The starting design is a 66-residue helical minibinder aimed at a B3/B4 tRNA-binding domain-containing protein from a Hadesarchaea archaeon.

Target: MRLDPRITSLYPGFLAGSAVVTGLTVETSVEGLEERKRAVLEAWGSRDLRELSPYSEFLRRMGLEEGAFPLRLWAEEARRGKFPARNNVLDSCVLASLEHLVPVGAHDLLKVRGEVEVTLSSGEGSLTLQDGSRITPRQGEIVLRDGEKLLASYGRGEGSGTRIGFETSGVLFVAWNAPGIPRGRVEEALRAVSTYARRYCGGHVEKVEILE

Starting binder: GYTIEDMVKAAVKFMKENKNKGYTFEELLEMFKAHLKEKGFTEDDVTEEEVRFEFKIIAEIQGVKV

The predicted pose of the binder on its target:
Amino acid sequence: MRLDPRITSLYPGFLAGSAVVTGLTVETSVEGLEERKRAVLEAWGSRDLRELSPYSEFLRRMGLEEGAFPLRLWAEEARRGKFPARNNVLDSCVLASLEHLVPVGAHDLLKVRGEVEVTLSSGEGSLTLQDGSRITPRQGEIVLRDGEKLLASYGRGEGSGTRIGFETSGVLFVAWNAPGIPRGRVEEALRAVSTYARRYCGGHVEKVEILE
Amino acid sequence: GYTIEDMVKAAVKFMKENKNKGYTFEELLEMFKAHLKEKGFTEDDVTEEEVRFEFKIIAEIQGVKV
Repeated sequence: MRLDPRITSLYPGFLAGSAVVTGLTVETSVEGLEERKRAVLEAWGSRDLRELSPYSEFLRRMGLEEGAFPLRLWAEEARRGKFPARNNVLDSCVLASLEHLVPVGAHDLLKVRGEVEVTLSSGEGSLTLQDGSRITPRQGEIVLRDGEKLLASYGRGEGSGTRIGFETSGVLFVAWNAPGIPRGRVEEALRAVSTYARRYCGGHVEKVEILE
Repeated sequence: GYTIEDMVKAAVKFMKENKNKGYTFEELLEMFKAHLKEKGFTEDDVTEEEVRFEFKIIAEIQGVKV
């Protein structure tokens, strides 16, 4: 994975990182993971959504609305005692994100084409979201892409082009922060999702890295 | 007893304090295992395999060659 140096020039303190995990088994639920999901919901009952203000500020600098930002949506549901359960891989991402206040996403490695890059949107190209809707990321928005397509947008989250399904056996996990969120929280989120992938998804962690 | 989370917190601190002293990954791991014994961690708290796994991830995150 590469990080476009224009981003770090524009936004000192921005970090992105990844974990490559192979040999996973995707399942609807896993008992140990369900216990951790209950624990994070309990902790979120008393948390303040203002802890997300660095993300709100960063979204505004990119001209984006915070109401569709995945971490905010997950935090709002968690505060209401609800976890957006999908499968063990995606739940591991949501869990790590809620625990450390760092967005973590997942991409099926077999659906990635070429080198993955965190870069700036030109304002062109489309991203089909998980619900099937199509968007064009705003010019200057941070996006994830491979050699052929957009994979995710900072403001709206994961595209469907690398969707995790029951057939998935290899995953690229991607984490990124906002200026003002320290490197240590990105480290904790990547370690957490790597641990959950090993314990609850049966995966083998091939590589973990942070780019700055 | 101690948890895996307790071991991870210790590993993060240990790696930060020792990563620039010229040790190899394997040397750091053995030093850390000794450190855990000194702190009272037992095999029932965390297995050697679990310690190695978490320590490797922390090393990679902190830029230590594994």

All structures and substitution effects described here are computed predictions, not measurements.

The binder's third helix makes most of the contacts with an arginine-rich target surface of helices and strands. Its Phe53, Ile57 and Ile61 form a hydrophobic ridge, while Glu49 and Glu54 make salt bridges to target Arg198 and Arg191, respectively. From the binder's first helix, Glu5 pairs with target Arg36 and Val8 rests against target Arg191.

## Step 1: F53E

With F53E, the binder is predicted to bind more weakly. Phe53 lies against target Thr195, Arg198 and Val205, and the glutamate variant has no reliable placement. At this stage, the interface seems to depend on the ring's broad nonpolar surface.

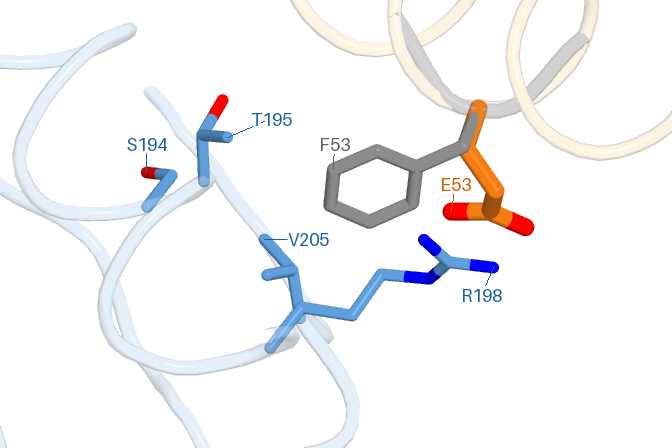
F53E overlaid on the earlier pose near target Thr195, Arg198 and Val205, with the old side chain gray, the new one orange and target residues blue. Dashes in these pictures mark polar contacts in a single prediction; only those that persist from model to model count as bonds in the text.

## Step 2: E5G/I57L

E5G/I57L is disfavored by the calculation, and the pose becomes uncertain. Glycine cannot keep the salt bridge to target Arg36, and leucine reshapes a side chain that fits against target Arg191 and Val208. Either could be responsible.

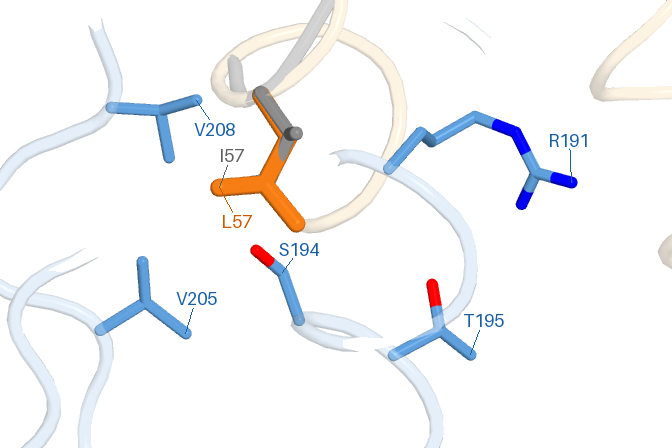
I57L overlaid on the earlier pose, near target Arg191, Val205 and Val208.

## Step 3: V8E

Predicted affinity decreases with V8E. An acid beside target Arg191 sounds attractive, but no dependable pose emerges. Arginine also has a nonpolar stem, which may suit valine better than it suits a charge.

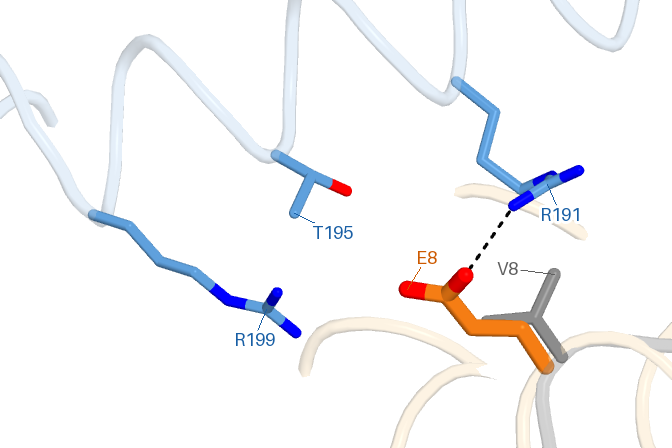
V8E beside target Arg191, Thr195 and Arg199.

## Step 4: E5Y/F53H

The E5Y/F53H variant is predicted to bind more weakly and cannot be placed confidently. Tyrosine lacks the charge that pairs with target Arg36, while histidine brings a smaller, more polar ring to the binder's ridge. Their effects cannot be separated.

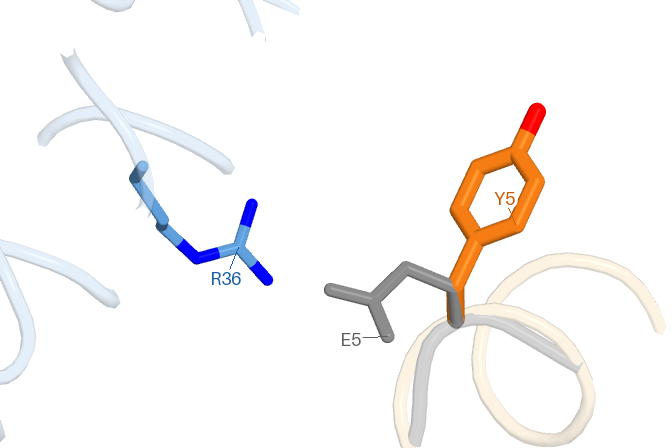
E5Y overlaid on the earlier pose, next to target Arg36.

## Step 5: E50D

Predicted affinity increases with E50D. Glu50, on the binder's third helix, has no stable partner, whereas Asp50 forms a salt bridge with target Arg198. The shorter side chain probably holds the same charge in a more useful place. This becomes the best design so far.

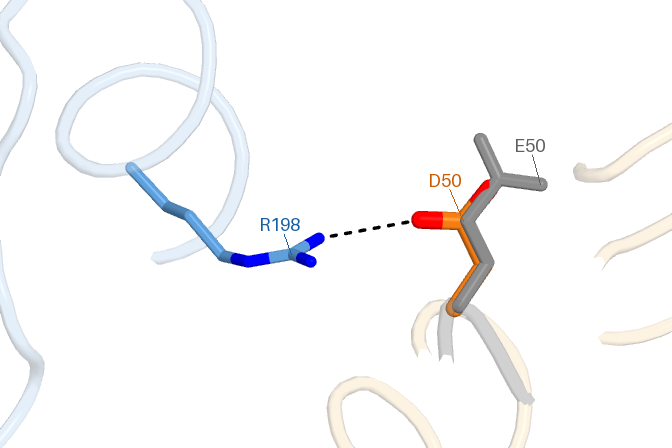
E50D beside target Arg198.

## Step 6: I4T/F53I/E54V/E60D

I4T/F53I/E54V/E60D is strongly disfavored, leaving no trustworthy pose. Binder Ile4 and Glu60 only graze the target, so suspicion falls on losing the Phe53 ring and Glu54's polar links to target Arg191 and Thr195, though neither is isolated here.

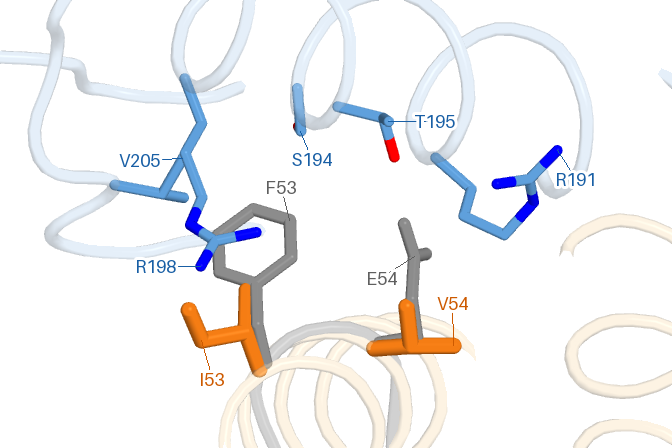
F53I and E54V overlaid on the earlier pose, near target Arg191, Thr195 and Arg198.

## Step 7: I4F/E60M

I4F/E60M is predicted to bind much more tightly. Two marginal positions now pack against the target: Phe4, on the first helix, meets target Arg199, and Met60, on the third, meets target Lys207 and Val208. Added nonpolar contact plausibly explains the gain, although each substitution's share is unknown.

Binder Asp50 also gains a salt bridge to target Arg199, and binder Glu49 settles against target Arg198. The bridge to target Arg36 and a backbone hydrogen bond to target Arg183 are lost. Both substitutions are carried forward.

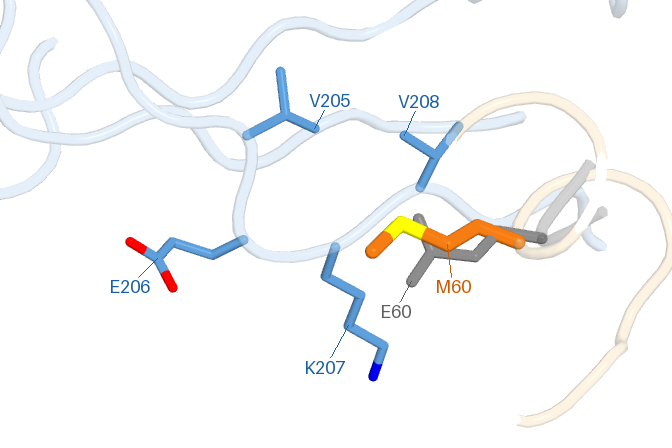
E60M alongside target Val205, Glu206, Lys207 and Val208.

## Step 8: T42D

T42D leaves predicted affinity about the same. Neither side chain at this loop position steadily touches the target. Binder Glu49 loses its packing against target Arg198 at no evident cost, and the substitution is not kept.

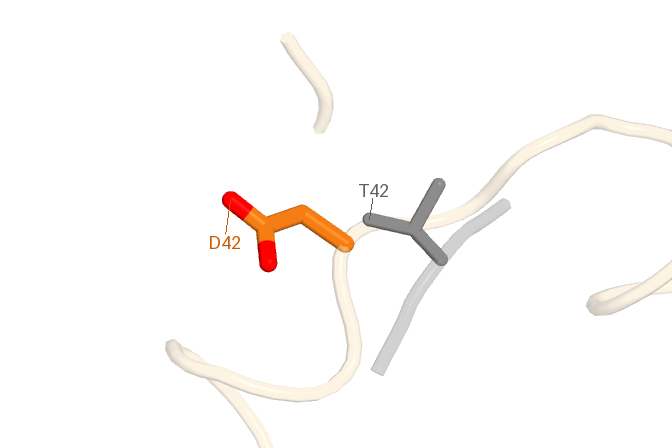
T42D, with no target residue close enough to show.

## Step 9: F4L/V8K/F53W/M60Q

Predicted affinity decreases sharply with F4L/V8K/F53W/M60Q. Leucine and glutamine replace the two newly packed side chains, lysine brings positive charge near target Arg191, and tryptophan enlarges the ridge. All are plausible liabilities, but there is no reliable pose to distinguish them.

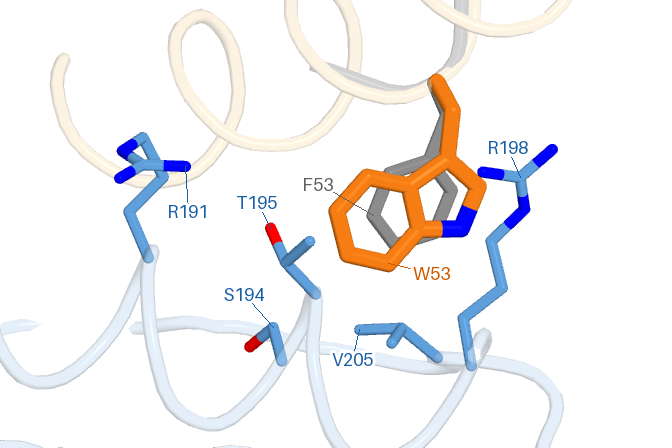
F53W overlaid on the earlier pose, near target Ser194, Thr195, Arg198 and Val205.

## Step 10: K56G/I58V

The calculation strongly disfavors K56G/I58V. Lys56 only brushes target Val205, and Ile58 leans on target Arg191; neither replacement keeps a steady contact. Binder Ile57 also loses touch with target Ser194. Valine may be too short, and glycine may loosen the third helix.

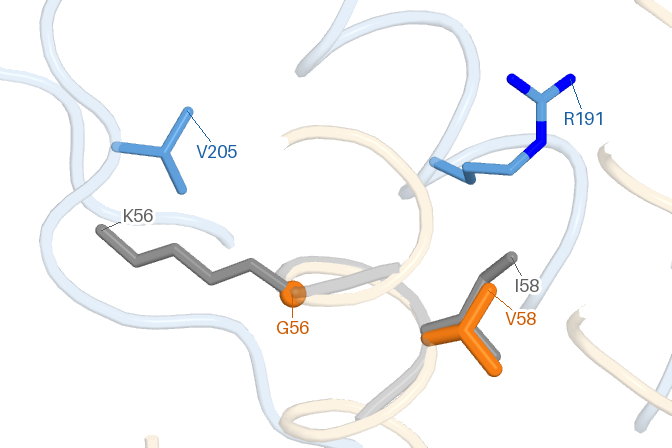
I58V and K56G with target Arg191 and Val205.

## Step 11: F53E

Tried on the best design so far, F53E leaves predicted affinity essentially unchanged. Glu53 still lies against target Arg198 but gives up target Ser194, Thr195 and Val205. Binder Glu49 and Ile57 part from target Arg198 and Val208, respectively.

In exchange, binder Phe4 reaches target Thr195, and binder Glu5 regains target Arg36. The substitutions kept since step 1 appear to make the ring dispensable, though this variant is not adopted.

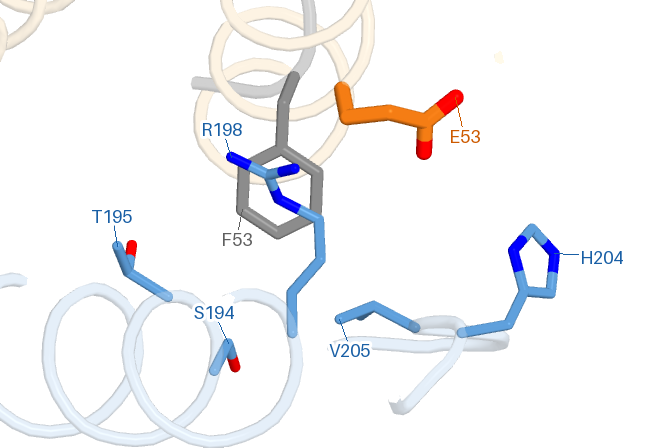
F53E among target Ser194, Thr195, Arg198 and Val205.

## Step 12: D50N

D50N is predicted to bind more weakly. Asparagine is close to aspartate in shape but neutral, and salt bridges to target Arg198 and Arg199 give way to a hydrogen bond with Arg198. This suggests that the charge itself matters.

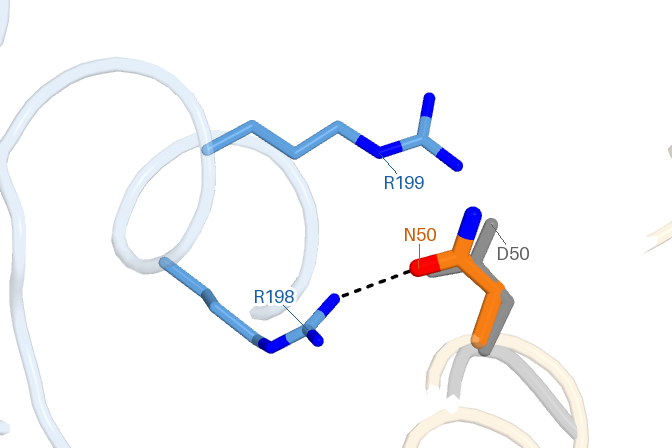
D50N beside target Arg198 and Arg199.

## Step 13: E49R/F53Y/E54D/M60H

With E49R/F53Y/E54D/M60H, predicted affinity falls steeply and the pose is unresolved. Binder Arg49 could repel target Arg198, which pairs with the original glutamate. The other substitutions add polarity at two packing positions and shorten the acid that reaches target Arg191, so the blame may be shared.

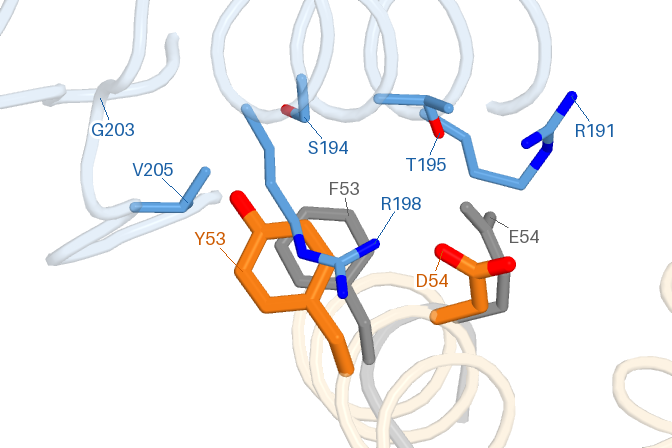
F53Y and E54D overlaid on the earlier pose, near target Arg191, Thr195 and Arg198.

## Step 14: D50A

D50A is strongly disfavored, with no convincing placement. Alanine's side chain offers target Arg198 and Arg199 neither charge nor hydrogen bonds, which may be why it costs more than asparagine.

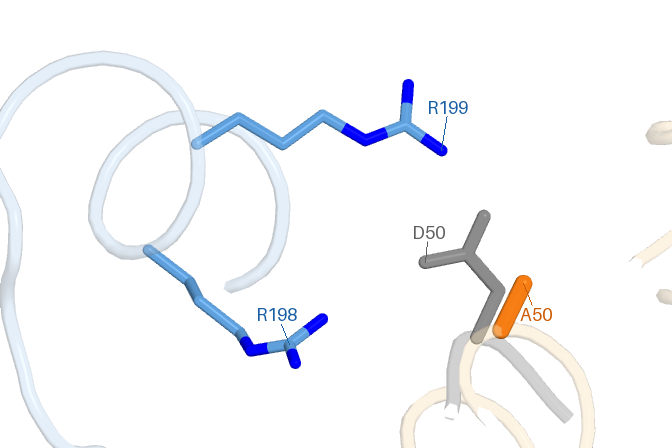
D50A near target Arg198 and Arg199.

## Step 15: V8L/K9A/N20D/F53E

V8L/K9A/N20D/F53E is favored by the calculation, and all four substitutions are kept. Leu8 only skims target Arg191 and Thr195, where valine packed against Arg191. Binder positions 9, in the first helix, and 20, in a loop, make no steady contact before or after.

As in step 11, Glu53 keeps only target Arg198, binder Glu49 lets go of it, and binder Phe4 and Glu5 gain target Thr195 and Arg36. Binder Glu54 also switches its salt bridge from target Arg191 to Arg198. Since F53E alone is neutral on this background, the gain presumably involves the other substitutions, but the contacts do not reveal which.

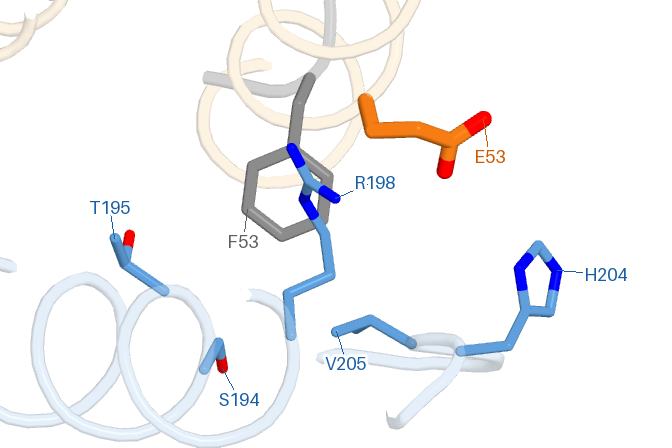
F53E in the combined variant, near target Thr195, Arg198 and Val205.

## Step 16: E54D

E54D is predicted to bind much more weakly. Aspartate retains the hydrogen bond to target Thr195 and the salt bridge to target Arg198, but no longer packs against Thr195. Binder Gln62 also loses its hydrogen bond to target Glu187. These modest changes only partly explain so large a drop; perhaps the shorter side chain shifts the helix.

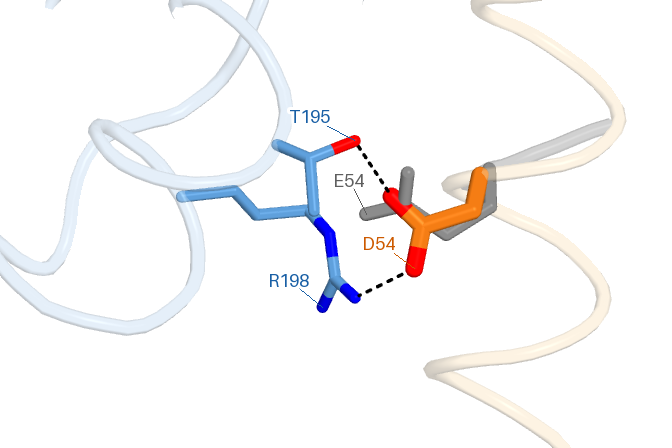
E54D beside target Thr195 and Arg198.

## Step 17: E5Q/E54Y

Predicted affinity decreases greatly with E5Q/E54Y, and no reliable pose remains. Both substitutions remove an acid from a salt bridge, with target Arg36 and Arg198 respectively. Tyrosine may also crowd target Thr195.

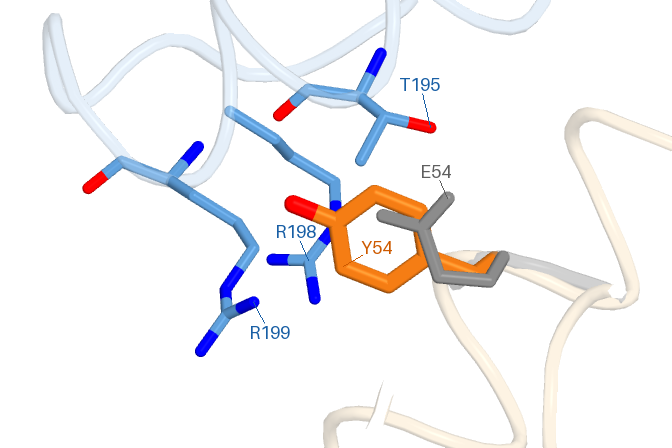
E54Y overlaid on the earlier pose, near target Thr195, Arg198 and Arg199.

## The final design and what the target wants

The best design overall comes from step 15 and carries I4F/V8L/K9A/N20D/E50D/F53E/E60M. Its interface is confidently modelled, and it is predicted to bind much more tightly than the start.

Final binder: GYTFEDMLAAAVKFMKENKDKGYTFEELLEMFKAHLKEKGFTEDDVTEEDVREEFKIIAMIQGVKV

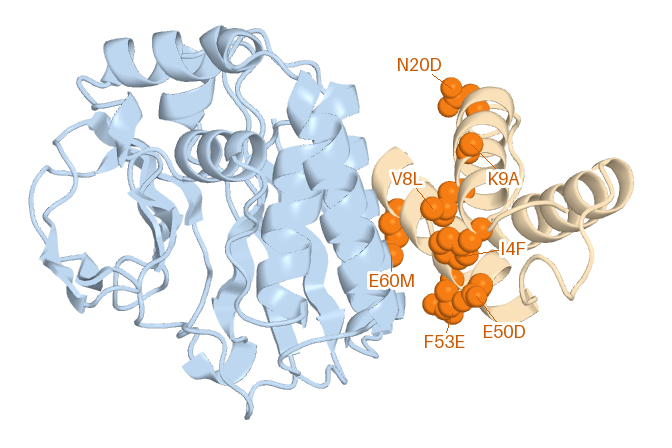
The final complex, with the target pale blue, the binder pale orange and side chains that differ from the start as orange spheres.

The predictions favor a binder helix that combines nonpolar packing with precisely placed acids. Binder Ile57, Ile58 and Ile61 gather around target Arg191, while Met60 covers target Lys207 and Val208. On the first helix, Phe4, favored together with Met60, lies against target Thr195 and Arg199.

Around target Arg198, acid length matters: the calculation prefers aspartate at binder position 50 and glutamate at 54. Binder Glu5 and Gln62 add polar links to target Arg36 and Glu187. Position 53 favors phenylalanine at first and accepts glutamate once the interface has other support.

The predictions argue against neutralizing binder Asp50, shortening Glu54 or placing a charge at position 8. They also disfavor trimming the third helix with glycine at 56 and valine at 58 together.